Student: The target is a recombinase from Bacteroidota, possibly a single domain of it: MPIKRCSDQKRQTLEEFYSEWASSESDTSSGIGKCMLSIIEFINVTFKETQIYGLTSHAHLLLRPIDNWTEVDWFVAFVSNGKDFHIEYRVPKNKQSWENAKVTGEAKSFEKFKKFLIIAMTESEGWTESQELKKLYLKWKTQSE

The starting design is a 94-residue minibinder: GDQFELVRGRERLTEDGRVIEVRIRPVKPIAVTARRTVTIGKNVRLTVEVEPDPDDPDVLVVRIRKAAGGLLPLDFNAAALRAVVNRVLDEIQQ

Folding the sequences together gives this model.
């Protein structure tokens, strides 16, 4: 199931938005655009039955399970320039180690980022009904022993 | 009551799992480097590493991770964190 652009930002699809970044004369901006498009393609191929909404803040892609504004704006946030992958996620309030605690991750490869994305989507509890996500998460826990 | 004040914290994903790093100010000053294992619940073993903050001698840097690697329990919260840190401080001071 393709990731859907949040209705608050309907002027462009996510692909249109990041294609503009990818077409920038700036090597920095074009690198970001190209990498974010690759991440979106990964999400679309991986999550066939899981509903994911996306909203952008500058170059960051912010994920949430529903279109409408909630108590929190997003569950998972990430950006990459192709060399470094930054991800951040919220956890439910009763599972926070201190008030407003968030978890951050840095990866140097797309493969590590894919793992961090699955962890972030799972631990944020935004997609608890997703069987696809549960299977991916368990697969990685079993392999990491 | 409280054996320490939380100065600030950071939770990070790493190649080995989720790591909690907190900077604390113990009520009784301690300047020690230590490593302890703490069991929580029935079977979750944590590695807790403690070292002085190089920028503030009254502050300890405490790093908490699952001993076998991987993710911390989903129910690891503020109360669990405080309990783990307090147990380590008790062991170090004794």
């Amino acid at each position: 199931m393709p990731i859907k652009r949040c209705s608050d930002q309907k002027r462009q699809t996510l692909e249109e938005f990041y294609s503009e970044w990818a077409s920038s004369e700036s090597d920095t901006s074009s690198g970001i655009g190209k990498c974010m498009l690759s991440i979106i393609e990964f999400i679309n191929v991986t999550f066939k039955e899981t509903q994911i909404y996306g909203l952008t803040s500058h170059a960051h892609l912010l994920l949430r399970p529903i279109d409408n504004w909630t108590e929190v704006d997003w569950f998972v946030a990430f950006v990459s320039n192709g060399k470094d992958f930054h991800i951040e996620y919220r956890v439910p309030k009763n599972k926070q180690s201190w008030e407003n605690a968030k978890v951050t991750g840095e990866a140097k490869s797309f493969e590590k980022f894919k793992k961090f994305l699955i962890i972030a989507m799972t631990e944020s509890e935004g997609w608890t009904e997703s069987q696809e996500l549960k299977k991916l998460y368990l697969k990685w826990k079993t392999q990491s022993e | 009551g409280d054996q320490f004040e939380l100065v600030r914290g950071r939770e990070r994903l790493t190649e080995d799992g989720r790591v909690i790093e907190v900077r604390i100010r113990p009520v009784k000053p301690i300047a020690v480097t230590a490593r302890r294992t703490v069991t929580i619940g029935k079977n979750v073993r944590l590695t807790v590493e403690v070292e002085p903050d190089p920028d503030d001698p009254d502050v300890l840097v405490v790093r908490i991770r699952k001993a076998a690697g991987g993710l911390l329990p989903l129910d690891f919260n503020a109360a669990a964190l405080r309990a783990v840190v307090n147990r380590v401080l008790d062991e170090i001071q004794q």

Where do they meet?

Tutor: The binder's first strand pairs with the target's backbone at Thr104. Binder side chains surround Trp98 on a target loop and reach a hydrophobic patch formed by the target's Tyr89, Phe116 and Ile119. Residues we discuss from 89 upward are the target's, and lower numbers are the binder's. All structures and binding outcomes here are computed, not measured.

Student: Leu13 sits against that patch, and Leu71 against target Ile119 and Tyr137. Should I expect tyrosine in place of Leu13 and alanine in place of Leu71 to leave binding intact, or change it?

Tutor: Change it, much for the worse, in the prediction. No reliable pose emerges. Tyrosine may crowd the patch while alanine leaves a gap. The starting design remains the parent, the best so far, on which each step builds.

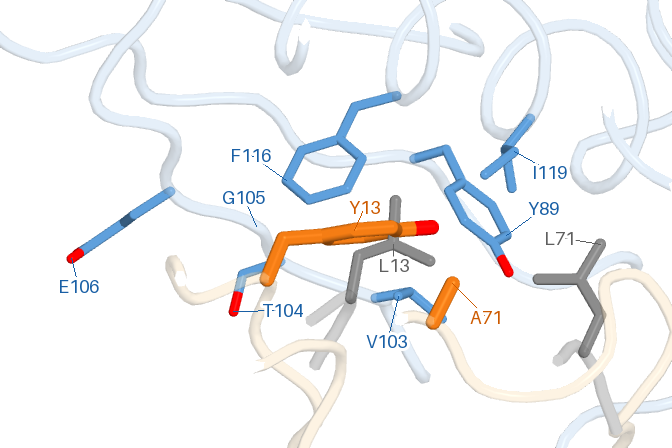
Tyrosine in place of Leu13 and alanine in place of Leu71, with old side chains gray, new ones orange, and target residues, including Phe116 and Ile119, blue. Dashes in these pictures mark polar contacts in a single prediction; some don't hold up in repeat predictions, and the text doesn't count them.

Student: How would serine in place of Leu13, on the patch, and glutamine in place of Asn77, which touches target Lys95, change engagement?

Tutor: They greatly weaken predicted engagement. The pose is too uncertain to read, but small, polar serine plausibly suits the greasy patch poorly.

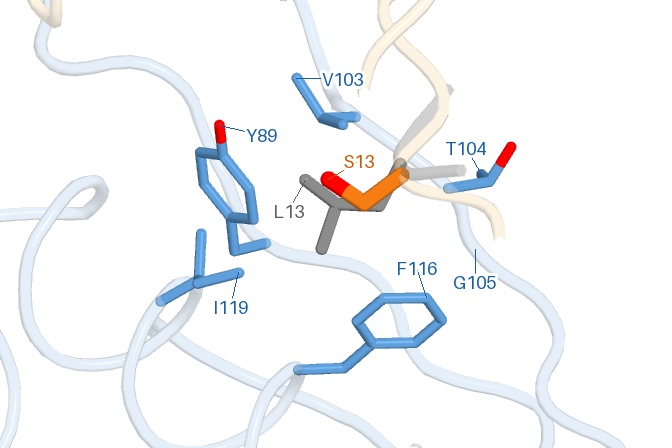
Serine in place of Leu13, with target Tyr89, Phe116 and Ile119.

Student: Ile20 and Val22 both touch Trp98. With alanine in place of Ile20 and leucine in place of Val22, how does the binder compare with the parent?

Tutor: It is predicted to bind worse. Leu22 still meets Trp98, but Ala20 makes no lasting contact, and Ala78 loses its backbone hydrogen bond to target Gln96. Alanine is probably too short to cover the ring.

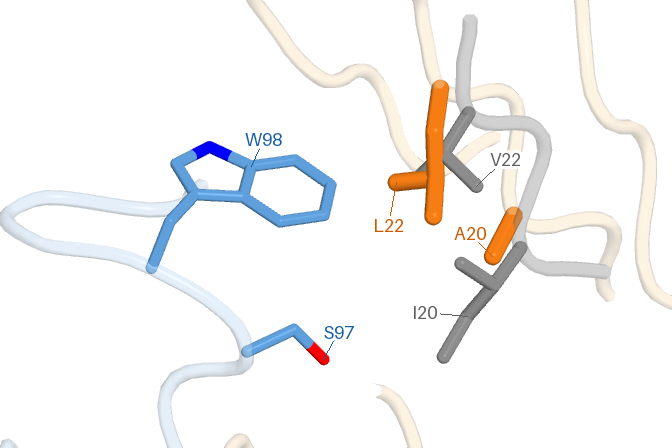
Alanine in place of Ile20 and leucine in place of Val22, with target Trp98.

Student: Arg12 only grazes target Val103 and Thr104, while Ala78 bonds to Gln96 and touches Ser97. Should binding survive asparagine in place of Arg12 and leucine in place of Ala78?

Tutor: Predicted binding falls sharply. Both positions keep their contacts, while Leu6 leaves Trp98 and Phe76 gains a backbone hydrogen bond to Ser97. That hardly explains so large a drop.

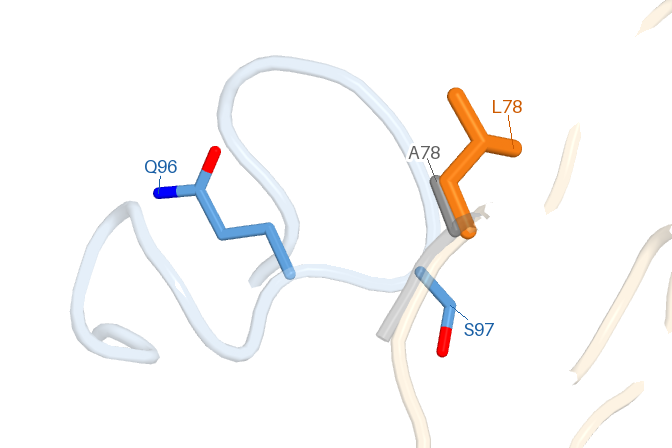
Leucine in place of Ala78, with target Gln96 and Ser97.

Student: How would methionine in place of Arg10, which skims Trp98, and alanine in place of Leu13, on the patch, affect engagement?

Tutor: Modelled engagement is far weaker. Met10 still skims Trp98. Ala13 makes backbone bonds to Thr104 and Glu106 but leaves the patch, and Leu71 loses its packing too. Strand pairing apparently cannot replace hydrophobic contact.

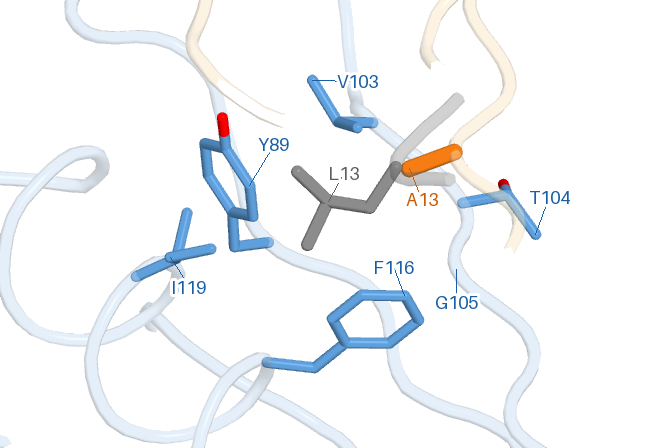
Alanine in place of Leu13, with target Tyr89, Phe116 and Ile119.

Student: Leu71 touches Ile119 and Tyr137, and Leu74 touches target Glu123. With phenylalanine in place of Leu71 and methionine in place of Leu74, how does the binder compare?

Tutor: It is expected to bind worse than the parent. Met74 retains Glu123, while Phe71 keeps Ile119 but loses Tyr137. A flat ring may fit there less well than branched leucine.

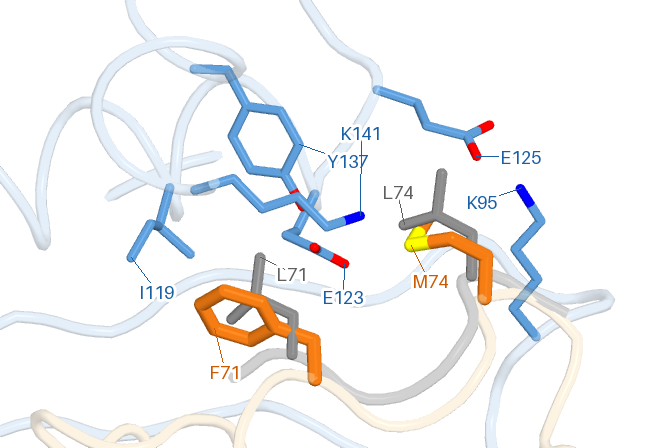
Phenylalanine in place of Leu71 and methionine in place of Leu74, with target Ile119, Glu123 and Tyr137.

Student: Arg18 touches Val103 and forms a salt bridge with Glu123. Should methionine in place of Arg18, with lysine in place of Leu71 beside Ile119 and Tyr137, change binding?

Tutor: Yes, the prediction is far worse. Met18 keeps Val103, and Lys71 takes over the salt bridge but abandons both hydrophobic partners. Contacts with Lys95 and Gln96 also go. The relocated bridge seems poor compensation.

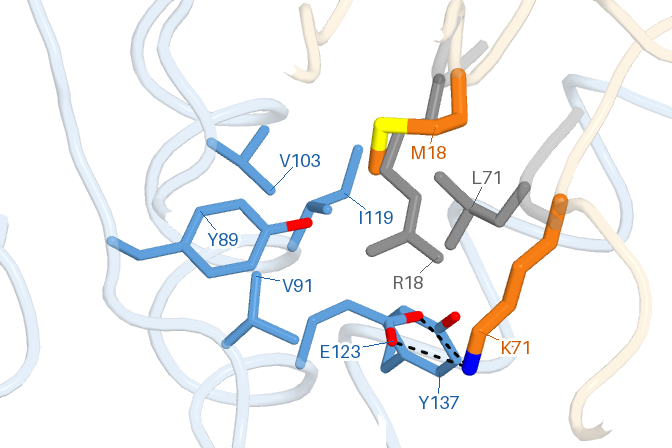
Methionine in place of Arg18 and lysine in place of Leu71, with target Val103, Ile119 and Glu123.

Student: Val22 and Leu81 both lie against Trp98. What would isoleucine in place of Val22 and threonine in place of Leu81 do to engagement?

Tutor: They weaken it in the model. Ile22 holds its contact, but Thr81 merely brushes Ser97, probably leaving Trp98 less buried.

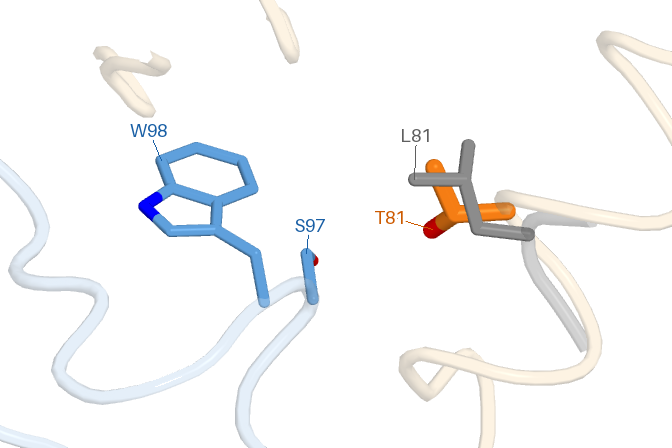
Threonine in place of Leu81, with target Ser97 and Trp98.

Student: With alanine in place of Arg18, the partner of Glu123, and phenylalanine in place of Leu71, the partner of Ile119 and Tyr137, how does the binder fare?

Tutor: Worse than the parent, by prediction. Ala18 has no stable contact, Phe71 meets Ile119 and Ser144, and Leu13 slips off Ile119. Losing the bridge and disturbing the packing may both contribute.

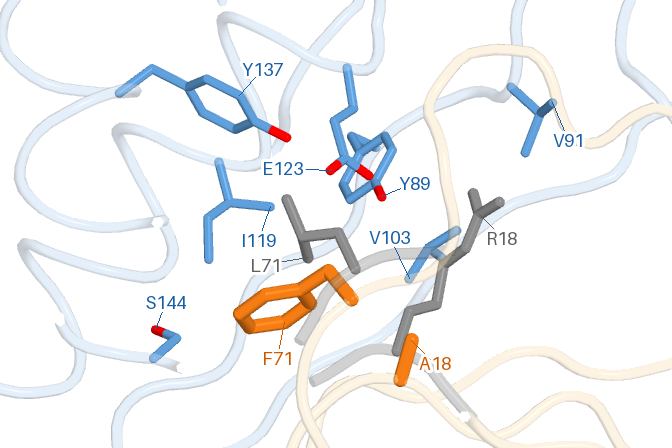
Alanine in place of Arg18 and phenylalanine in place of Leu71, with target Ile119, Glu123 and Ser144.

Student: Asn77 and Ala78 line the target loop from Lys95 to Ser97. Should I expect aspartate in place of Asn77 and methionine in place of Ala78 to leave binding intact?

Tutor: Expect a change for the worse. Asp77 touches Lys95 without forming a salt bridge. Met78 reaches Trp98 but loses the Gln96 backbone bond, perhaps because its bulk shifts the backbone.

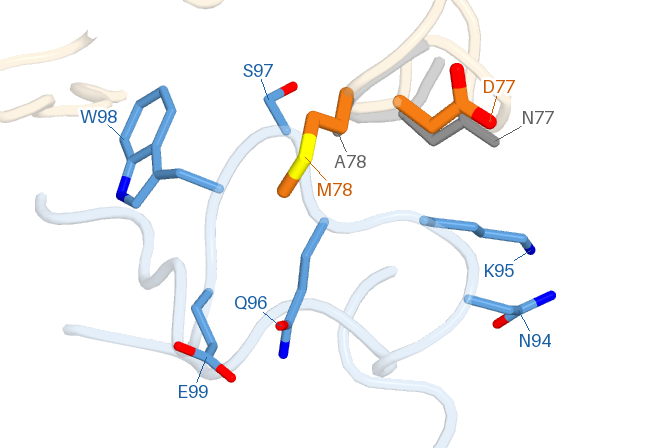
Aspartate in place of Asn77 and methionine in place of Ala78, with target Lys95, Gln96 and Trp98.

Student: How would engagement respond to leucine in place of Arg10, at the fringe of Trp98, and lysine in place of Leu71, against Ile119 and Tyr137?

Tutor: Computed engagement weakens. Leu10 stays peripheral, and Lys71 finds no steady partner, again suggesting that this spot prefers a hydrophobic side chain.

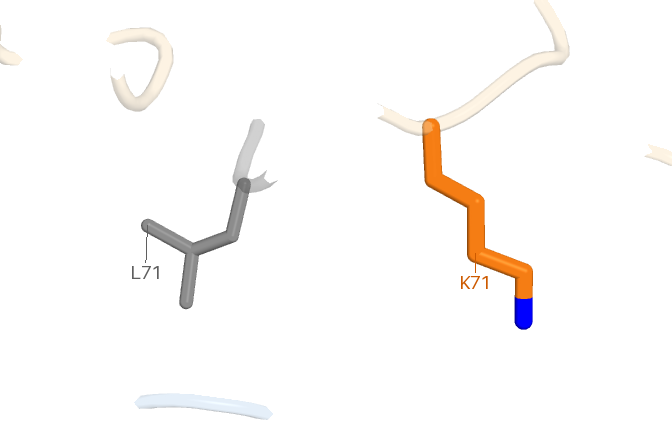
Lysine in place of Leu71, with the old binder laid onto the new pose and no target residue near enough to draw.

Student: With glutamine in place of Ile20 and phenylalanine in place of Val22, both neighbours of Trp98, how does the binder compare?

Tutor: It binds worse in the model. Phe22 keeps Trp98, whereas Gln20 leaves it and hydrogen-bonds to Ser97, which loses its bond to Glu11. The polar contact probably fails to repay the lost packing.

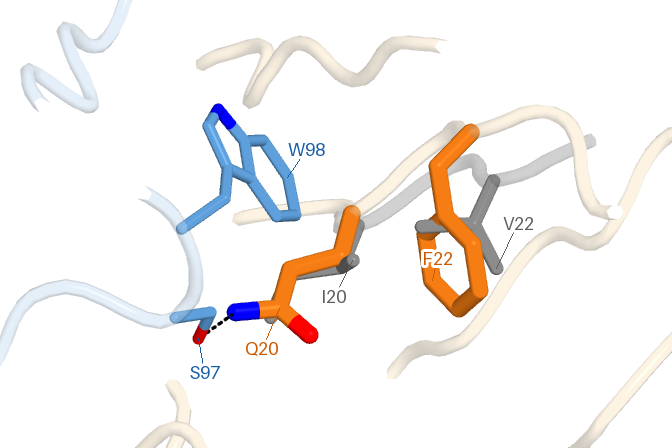
Glutamine in place of Ile20 and phenylalanine in place of Val22, with target Ser97 and Trp98.

Student: Leu74 rests on Glu123, and Leu81 on Trp98. Should glutamine in place of Leu74 and phenylalanine in place of Leu81 change binding?

Tutor: Yes, predicted binding improves, and this design becomes the parent. Gln74 only grazes Lys95 and Tyr137, while Phe81 covers both Ser97 and Trp98. The broader ring is the likelier cause, though this step does not separate the substitutions.

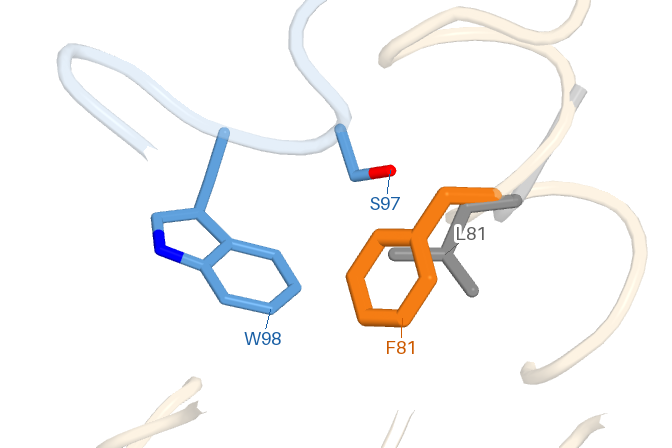
Phenylalanine in place of Leu81, with target Ser97 and Trp98.

Student: Glu11 bonds to Ser97 and Thr104 and touches Trp98 and Val103. How would asparagine in place of Glu11, with leucine in place of the loosely engaged Gln74, alter engagement?

Tutor: They strengthen predicted engagement, and both carry forward. Asn11 keeps those partners except Ser97, which now bonds to Phe76's backbone, and Leu74 just brushes Lys95. Removing the negative charge may help, as may restoring leucine.

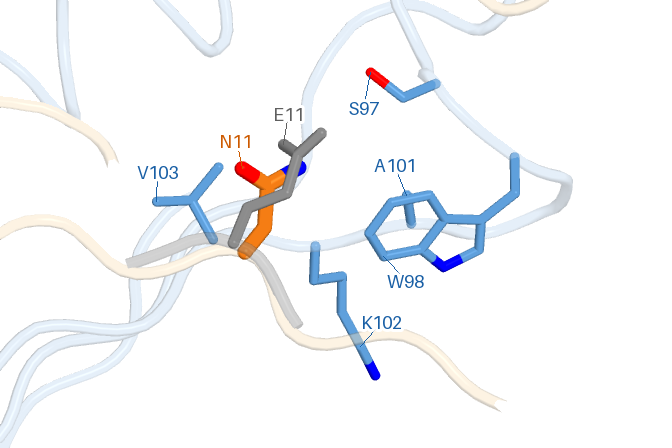
Asparagine in place of Glu11, with target Ser97, Trp98 and Val103.

Student: Asn11 meets Trp98, Val103 and Thr104, and Arg12 skims the latter two. With phenylalanine in place of Asn11 and glutamate in place of Arg12, how does the binder compare?

Tutor: It is predicted to bind far worse than the parent. Phe11 adds target Val91 and Ala101, but Leu6, Asn77 and Ala78 lose contacts with the Trp98 loop. The ring may displace that loop, or the charge reversal may hurt.

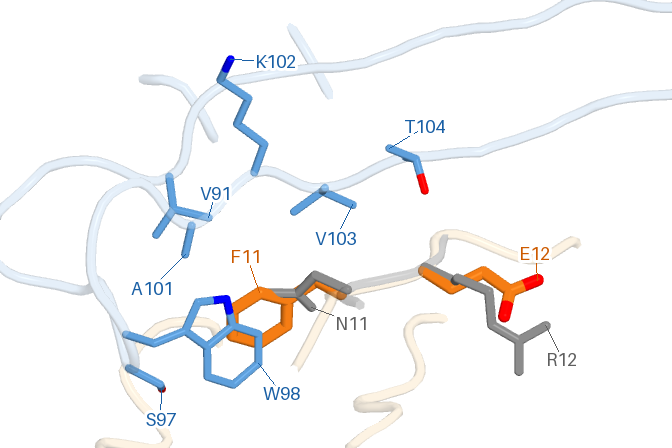
Phenylalanine in place of Asn11 and glutamate in place of Arg12, with target Val91, Trp98 and Val103.

Student: Should I expect a change from arginine in place of Asn11, beside Trp98 and Val103, and glutamine in place of Arg18, which bridges to Glu123?

Tutor: Expect one for the better, making this the parent. Arg11 leaves Trp98 but keeps Val103 and Thr104. Gln18 hydrogen-bonds to both Tyr89 and Glu123, which may make up for the salt bridge, although either substitution could supply the gain.

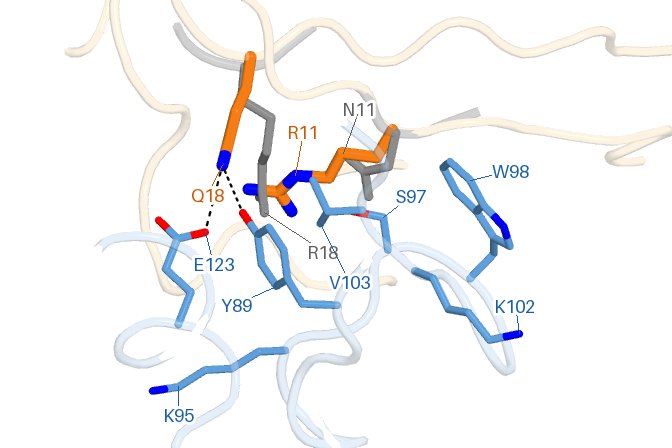
Arginine in place of Asn11 and glutamine in place of Arg18, with target Tyr89, Val103 and Glu123.

Student: How would serine in place of Arg11 and glutamine in place of Arg12, both alongside Val103 and Thr104, change engagement?

Tutor: They greatly weaken modelled engagement. Local contacts persist, but Gln18 loses both hydrogen bonds and Phe76 loses its bond to Ser97, suggesting an indirect effect on how the binder sits.

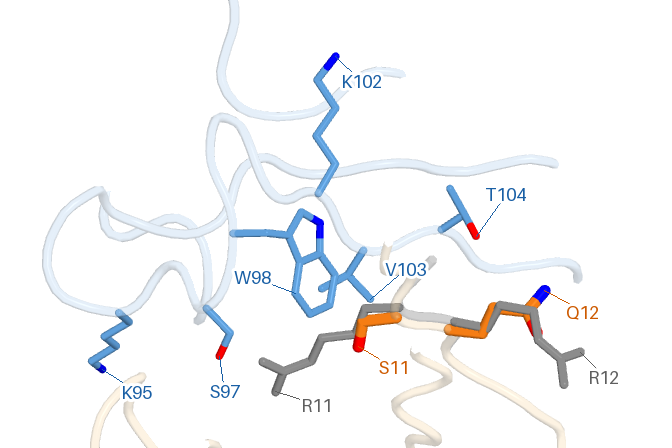
Serine in place of Arg11 and glutamine in place of Arg12, with target Val103 and Thr104.

Student: Which design is best overall?

Tutor: The one with arginine in place of Glu11, glutamine in place of Arg18 and phenylalanine in place of Leu81. Its interface is confidently modelled, and it is predicted to bind far better than the start: GDQFELVRGRRRLTEDGQVIEVRIRPVKPIAVTARRTVTIGKNVRLTVEVEPDPDDPDVLVVRIRKAAGGLLPLDFNAAAFRAVVNRVLDEIQQ

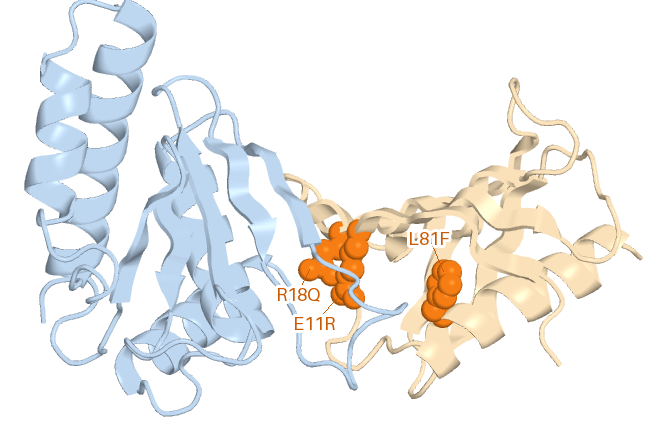
The final complex, with the target pale blue, the binder pale orange and side chains that differ from the start as orange spheres.

Student: What does this target want from a binder?

Tutor: The predictions favor backbone pairing with target Thr104, supported by two hydrophobic clusters. Binder Leu13 and Leu71 together cover target Phe116, Ile119 and Tyr137, while Leu6, Ile20, Val22 and Phe81 surround target Trp98. They also favor a hydrogen-bonding partner for Glu123 at position 18, arginine or asparagine at 11, and small alanine at 78.

Substitutions come in pairs, so these preferences are inferences. Still, the predictions argue against replacing either leucine at 13 or 71, putting small or polar residues at 20 or 81, or changing Arg12, whose every replacement accompanies a large loss despite its slight contact.